Researcher: The target is a plasmid stabilization protein from Streptomyces: MSAYRITFSAQARADLLALGELLAQEVLVGITAELGTDPHGGTSIERPLGGGPWDRVAFVAGWATVRYLVSEGPGIDPPVITVIRVIP

The starting binder is an antibody Fv: VH: EVQLVQSGAEVKKPGESLKISCKGSGYTFTNHGIAWVRQMPGKGLEWMGMIDPDDSLTRYSPSFQGQVTISADKSITTAYLQWSSLKASDTAMYYCARISKSLMLIPDYWGQGTLVTVSS VL: DIVMTQTPLSSPVTLGQPASISCRSSQSLLHSSGDTVLSWLQQRPGQPPRLLIYKASTRASGVPDRFSGSGAGTDFTLKISRVEAEDVGVYYCMQGLKPPITFGGGTKVEIK

The two are predicted to dock like this:
């Protein structure tokens, strides 16, 4: 179980559908395992095109670029990861 | 085949406005960013800024902040570079380049360039 | 801003002989992923820039194997093992680690 609740935007769901079932499942497992426990660690950086320190980009499953938002701080329990894009 | 096709050469006078374009094709436009690069006559390359077409969020080089406007219209897969009032010192070649939205900013495809000449 | 310094400014080379271009960055270009975010661009006369090398040493698609990149940290080298007439042009290093994106001043390769 991740420490973060993971949600998906409409576009992220469409991105996953476009990958096809096997690759989408590989990415979903990677999102849970890699981001769900440590959304600021590993390959995670602030999105270079803007957005601030909670607007993040990481490699997931070794090949997918995932853009996501981290919602955390006082009054937010559990903290939330919102996946915005999944780009192969 | 990935292509970036820029609008044609421009001859302008100081004080005039201008908007040049960069149309992407052969890829999902919102999967990559677009950067604009200036090359003054006989000089090297200068990064002006970049845009993520997905949310239109822009980042400018400090040297160009407030001097130009970068925008995109994802419905027609086109990015723009715009001046409200041209100066003679804006005479240059302007390139657009596709950049990855990943962890590394790599300009993998380039437009053919748009020559802008500003003279009285 | 990360400053990129290229040497030499000009590299006249006899056809078939090697050329070597140096690039130095004011800060390490090592990304937390383990990759080095250094690219080399070629600009032939009258043409737009073209990506040759990314991640310091990986050739872009369609780039001949006579082009090679090496280096880590702050010191990088582009080598052309045997210069051909089509290699005439200006070569730029650039860093893609941190905005603002910055370029070296360029090295002109020409046939003597």
């Amino acid at each position: 179980m991740s420490a973060y609740r993971i949600t998906f935007s409409a576009q992220a769901r469409a991105d996953l559908l476009a990958l096809g079932e096997l690759l989408a499942q590989e990415v979903l497992v990677g999102i849970t395992a890699e981001l769900g426990t440590d959304p600021h660690g590993g390959t995670s950086i602030e999105r270079p095109l803007g957005g601030g320190p909670w607007d993040r980009v990481a490699f997931v499953a070794g090949w997918a670029t995932v853009r996501y938002l981290v919602s955390e701080g006082p009054g937010i329990d559990p903290p939330v990861i919102t996946v915005i894009r999944v780009i192969p | 085949e990935v292509q970036l096709v820029q609008s044609g050469a421009e001859v302008k006078k100081p004080g005039e406005s201008l908007k040049i374009s960069c149309k992407g094709s052969g890829y999902t436009f919102t999967n990559h960013g677009i950067a604009w690069v200036r090359q003054m006559p006989g000089k090297g390359l200068e990064w002006m800024g970049m845009i993520d077409p997905d949310d239109s969020l822009t980042r400018y080089s400090p040297s160009f902040q407030g001097q130009v406007t970068i925008s995109a219209d994802k419905s027609i897969t086109t990015a723009y570079l715009q001046w409200s009032s041209l100066k003679a010192s804006d005479t240059a070649m302007y390139y657009c380049a596709r950049i990855s939205k990943s962890l590394m900013l790599i300009p993998d495809y380039w437009g053919q360039g748009t020559l802008v000449t500003v003279s009285s | 801003d990360i400053v990129m310094t290229q040497t030499p400014l000009s590299s006249p080379v006899t056809l078939g002989q090697p050329a070597s271009i140096s690039c130095r960055s004011s800060q390490s270009l090592l990304h937390s992923s383990g990759d080095t975010v250094l690219s080399w661009l070629q600009q032939r006369p009258g043409q737009p820039p073209r990506l040759l090398i990314y991640k310091a040493s990986t050739r872009a698609s369609g780039v001949p194997d006579r082009f090679s990149g090496s280096g880590a940290g702050t010191d990088f080298t582009l080598k052309i093992s045997r210069v051909e007439a089509e290699d005439v042009g200006v070569y730029y290093c650039m860093q893609g680690l941190k905005p603002p994106i910055t370029f070296g001043g360029g090295t002109k390769v020409e046939i003597k």

Where do they meet?

Modeller: All structures and outcomes here are computed predictions, not measurements. H: and L: mark the antibody's heavy and light chains, each numbered sequentially; target residues have no prefix.

The site spans strands and loops. The target's R47, R67 and R85 pair with aspartates in CDR-H2, while H:L103 in CDR-H3 rests against T43, I45, V57 and F59. A target loop presents P48 and L49 to the heavy chain.

Researcher: H:D52 forms a salt bridge with R47 and touches L49. What does H:D52Y do?

Modeller: The mutant ranks far worse than the start. It has no reliable pose, so its contacts are unknown. Losing the charge and adding a bulky ring may both contribute.

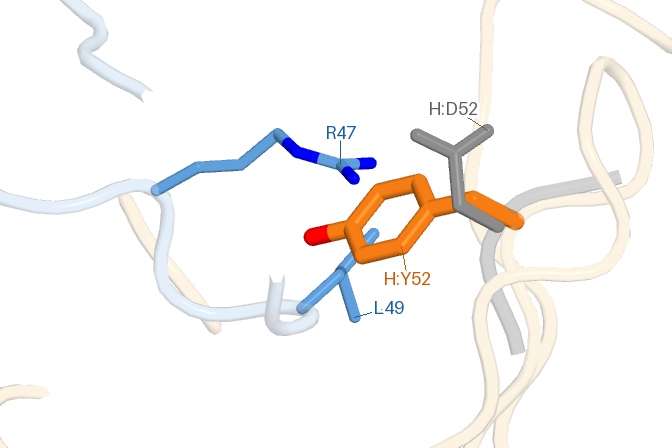
H:D52Y laid onto the starting pose near R47 and L49, with the old side chain gray, the new one orange and target residues blue. These views use one predicted model apiece and draw its polar contacts as dashes; the text follows the consensus of the predictions, so the two can differ.

Researcher: And H:D52W, replacing the same partner of R47?

Modeller: The predicted effect is strongly negative, and the binder again cannot be placed with confidence. Together, these mutants suggest that a large aromatic is a poor substitute for this acid.

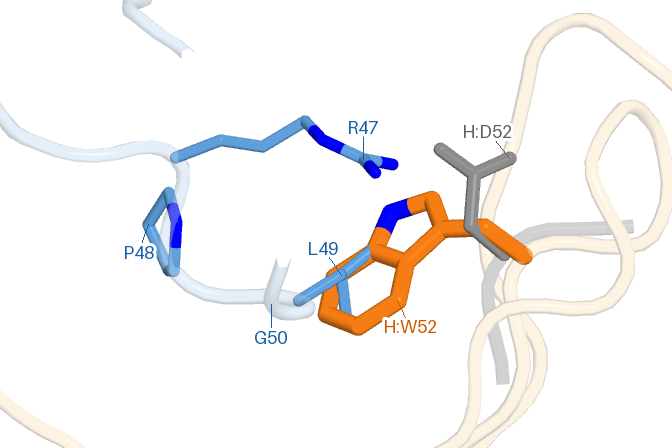
H:D52W laid onto the starting pose, with target R47, P48, L49 and G50.

Researcher: H:D54 makes a salt bridge with R85. How does H:D54E fare?

Modeller: It is much less likely to bind, by the model, and gives no dependable pose. The charge is retained, so the extra methylene may misplace the carboxylate, but there are no contacts to confirm that.

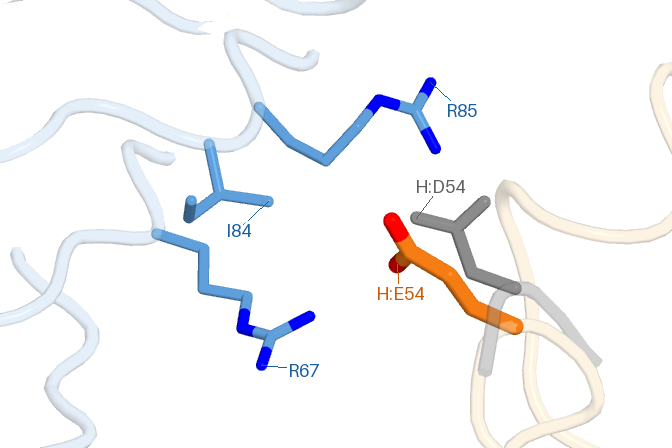
H:D54E with target R67, I84 and R85.

Researcher: In CDR-L1, L:S32 grazes G42, T43 and I45. What about L:S32H?

Modeller: It ranks worse, so the start remains the working design. The pose is uncertain; perhaps a histidine ring needs more room than this spot offers.

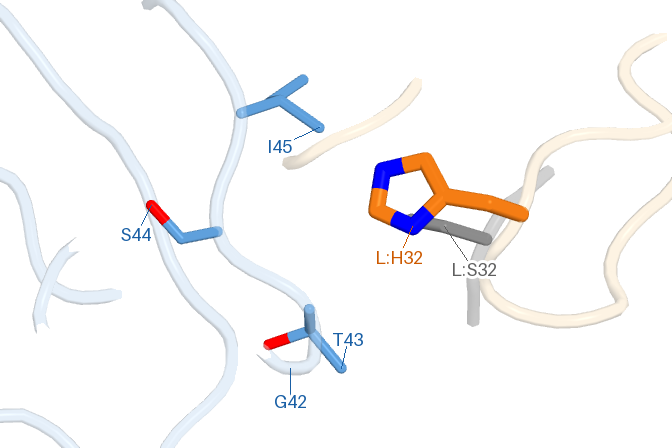
L:S32H with target G42, T43, S44 and I45.

Researcher: H:L57, in CDR-H2, lies against G50. What happens with H:L57A?

Modeller: The modelled interface improves, and this becomes the working design. Alanine contacts L49 instead, and H:R59 also settles against L49. A smaller side chain probably lets the two loops fit together more closely.

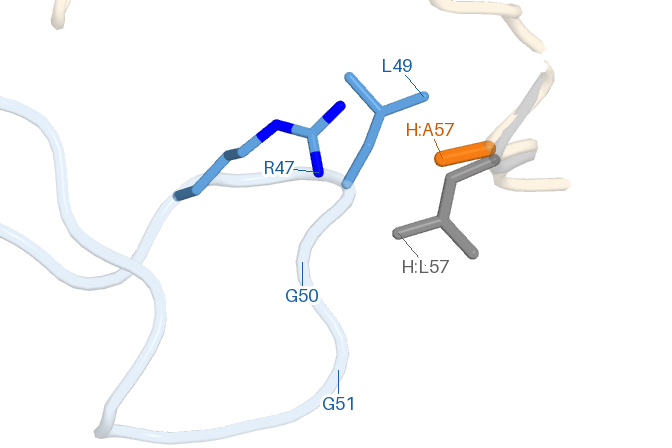
H:L57A with target R47, L49, G50 and G51.

Researcher: Its neighbour H:T58 only brushes L49. Does H:T58I change anything?

Modeller: The ranking is about level, and the substitution is not kept. Isoleucine also makes only glancing contact with L49, so its added hydrophobic surface seems to go unused.

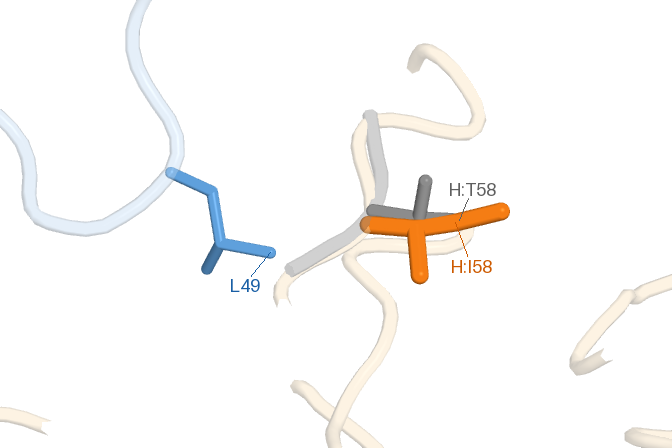
H:T58I with target L49.

Researcher: H:K101, in CDR-H3, sits near R85, which is also positively charged. What does H:K101N do?

Modeller: This mutant is predicted to bind much more tightly, and the substitution joins H:L57A in the working design. Asparagine only skims F59 and T65; H:S102 gains contact with V57, while H:L103 loses T43. With so little new packing, relief of charge repulsion is the likely reason.

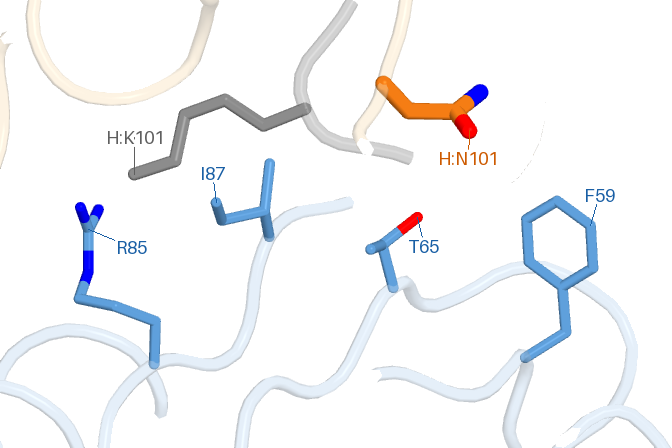
H:K101N with target F59, T65, R85 and I87.

Researcher: In CDR-H1, H:N31 hydrogen-bonds to R85 and touches I87. And H:N31V?

Modeller: The modelled interface deteriorates sharply. Valine keeps the I87 contact, but its side chain cannot hydrogen-bond. H:T30 trades its backbone bond to R85 for a side-chain one, H:D55 comes near the target's own D55, and H:S102 loses V57, although L:H31 gains I45. The amide probably helps hold the polar network around R85 in place.

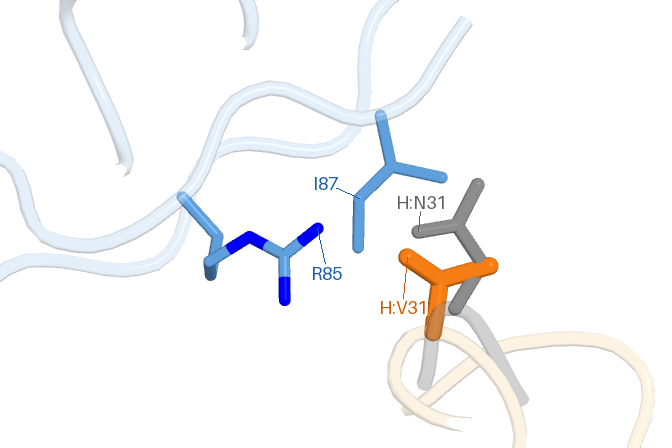
H:N31V with target R85 and I87.

Researcher: L:S33, in CDR-L1, rests on T43. How does L:S33N compare?

Modeller: The predicted effect is neutral. Asparagine reaches F59 as well as T43, with no evident benefit.

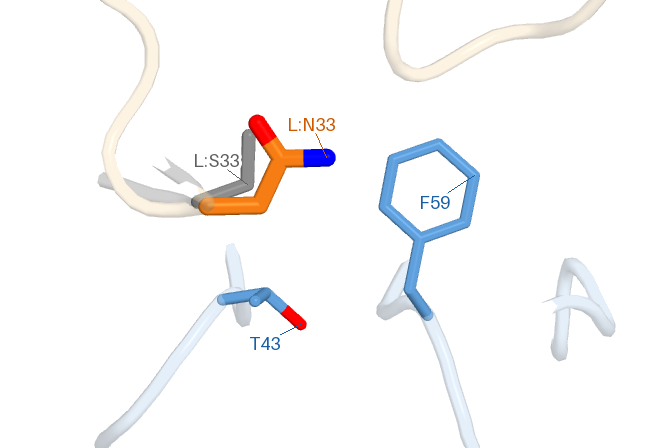
L:S33N with target T43 and F59.

Researcher: What if L:S33R replaces that serine beside T43?

Modeller: It ranks about the same too, so serine stays. Arginine likewise touches T43 and F59, suggesting that this position tolerates differences in size and charge.

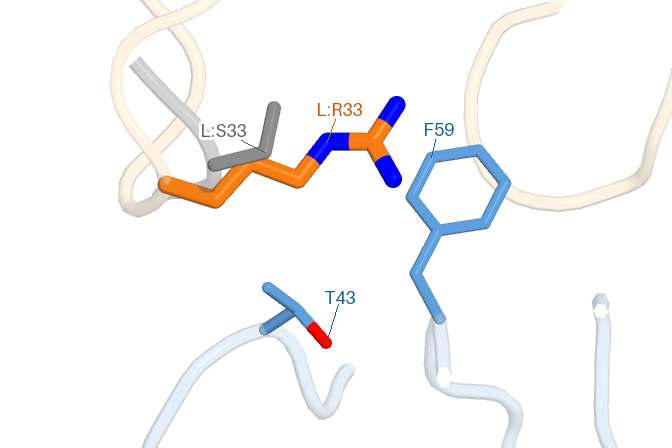
L:S33R with target T43 and F59.

Researcher: H:D52 still pairs with R47 in the working design. What about H:D52E?

Modeller: Predicted binding is essentially unchanged, and aspartate is retained. Glutamate preserves the salt bridge and touches L49. That fits a preference for an acid here, though the aromatic mutants have a different background.

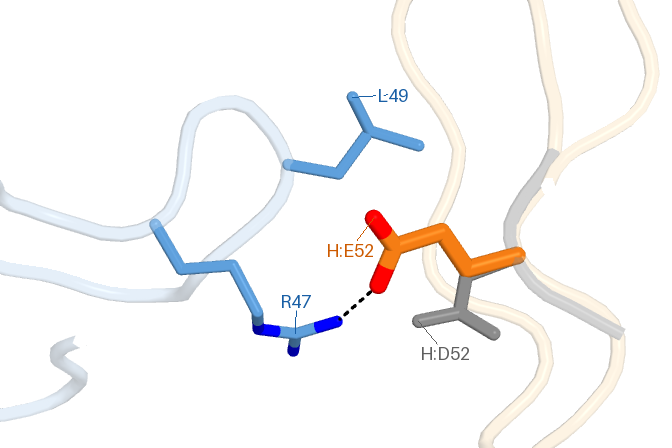
H:D52E with target R47 and L49.

Researcher: H:D54 both lies against R85 and forms a salt bridge with it. What does H:D54Q do?

Modeller: The ranking holds steady, and the working design stays as it is. Glutamine gives up the salt bridge but touches R85 and Q11, so the charge appears dispensable. It is about as long as glutamate, so length alone cannot explain H:D54E. The backgrounds differ, and the contacts leave the contrast unresolved.

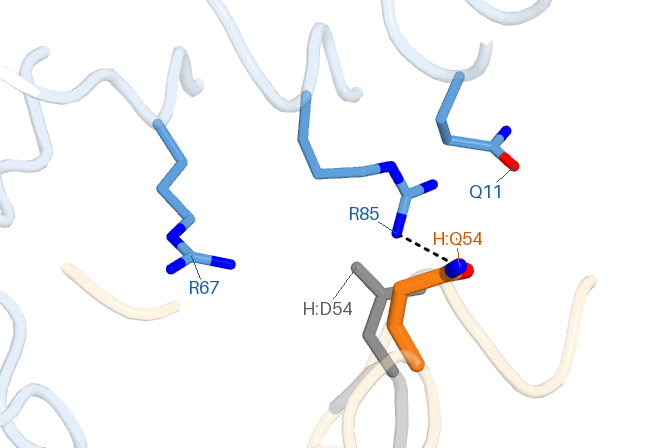
H:D54Q with target Q11, R67 and R85.

Researcher: H:A57 contacts L49. What happens with H:A57L, now that H:N101 is present?

Modeller: It ranks far worse. Leucine touches both L49 and G50, while H:S102 loses V57. The extra bulk may shift the binder, consistent with the earlier preference for alanine.

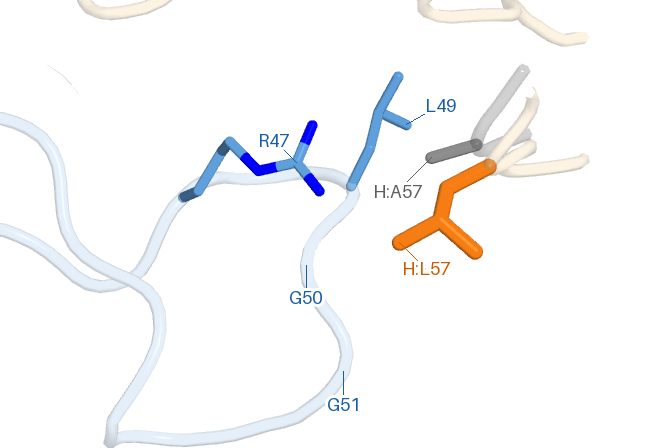
H:A57L with target R47, L49, G50 and G51.

Researcher: H:G33, in CDR-H1, has no consistent contact with the target. How does H:G33Y fare?

Modeller: The predicted effect is positive, and the working design takes it on. Tyrosine lies against P48 and L49, H:N101 sits more firmly on F59, and H:L103 regains T43. The ring plausibly fills an empty space and covers nonpolar surface on the target loop.

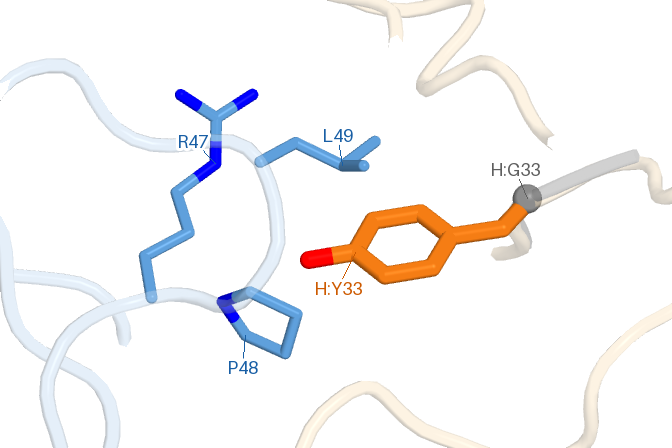
H:G33Y with target R47, P48 and L49.

Researcher: H:D55, in CDR-H2, forms salt bridges with R47 and R67. And H:D55Q?

Modeller: That mutant is predicted to bind much more weakly. Glutamine holds both arginines by hydrogen bonds only. Packing is lost between H:D54 and R85, H:S102 and V57, and L:P99 and P48, though L:S33 gains T43. A neutral amide apparently cannot replace a negative charge shared by two arginines.

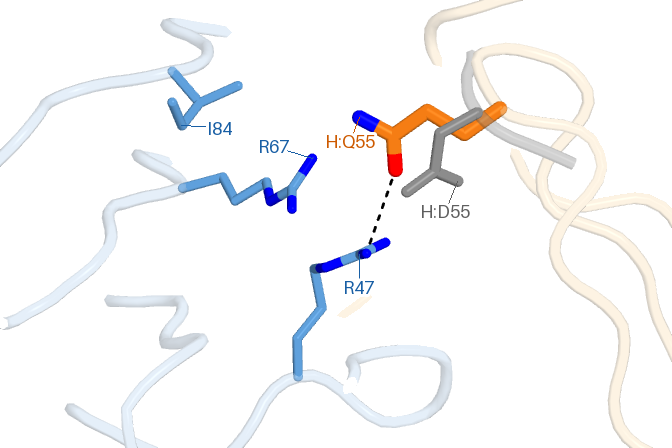
H:D55Q with target R47, R67 and I84.

Researcher: Which design comes out best overall?

Modeller: H:L57A/H:K101N/H:G33Y, which ranks far better than the start and has a confidently predicted interface. Its sequence is: VH: EVQLVQSGAEVKKPGESLKISCKGSGYTFTNHYIAWVRQMPGKGLEWMGMIDPDDSATRYSPSFQGQVTISADKSITTAYLQWSSLKASDTAMYYCARISNSLMLIPDYWGQGTLVTVSS VL: DIVMTQTPLSSPVTLGQPASISCRSSQSLLHSSGDTVLSWLQQRPGQPPRLLIYKASTRASGVPDRFSGSGAGTDFTLKISRVEAEDVGVYYCMQGLKPPITFGGGTKVEIK

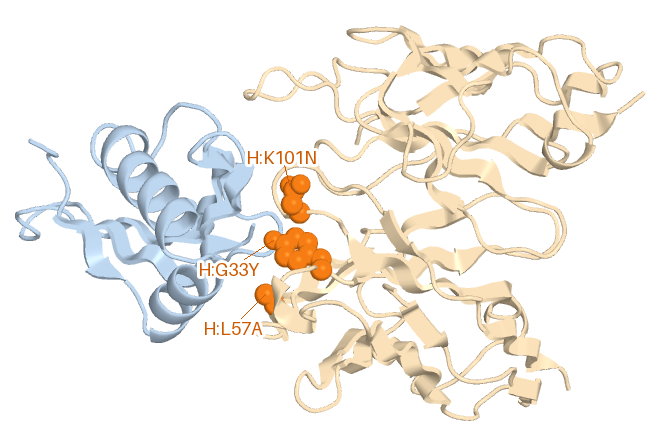
The final complex, with the target pale blue, the binder pale orange and side chains that differ from the start as orange spheres.

Researcher: What does this target want from a binder?

Modeller: The predictions favor acids at H:52 and H:55, facing R47 and R67. Around R85, they favor a hydrogen-bonding asparagine at H:31, aspartate or glutamine at H:54, and neutral asparagine at H:101. Against P48 and L49, they prefer an aromatic ring at H:33 and a small side chain at H:57. H:L103 and H:M104 cover the hydrophobic patch around F59, though no mutant tests them.

By the model, the things to avoid are positive charge at H:101, aromatics at H:52, leucine at H:57, and loss of the H:31 amide or the H:55 charge. Glutamate at H:54 and histidine at L:32 are also disfavored, for less certain reasons.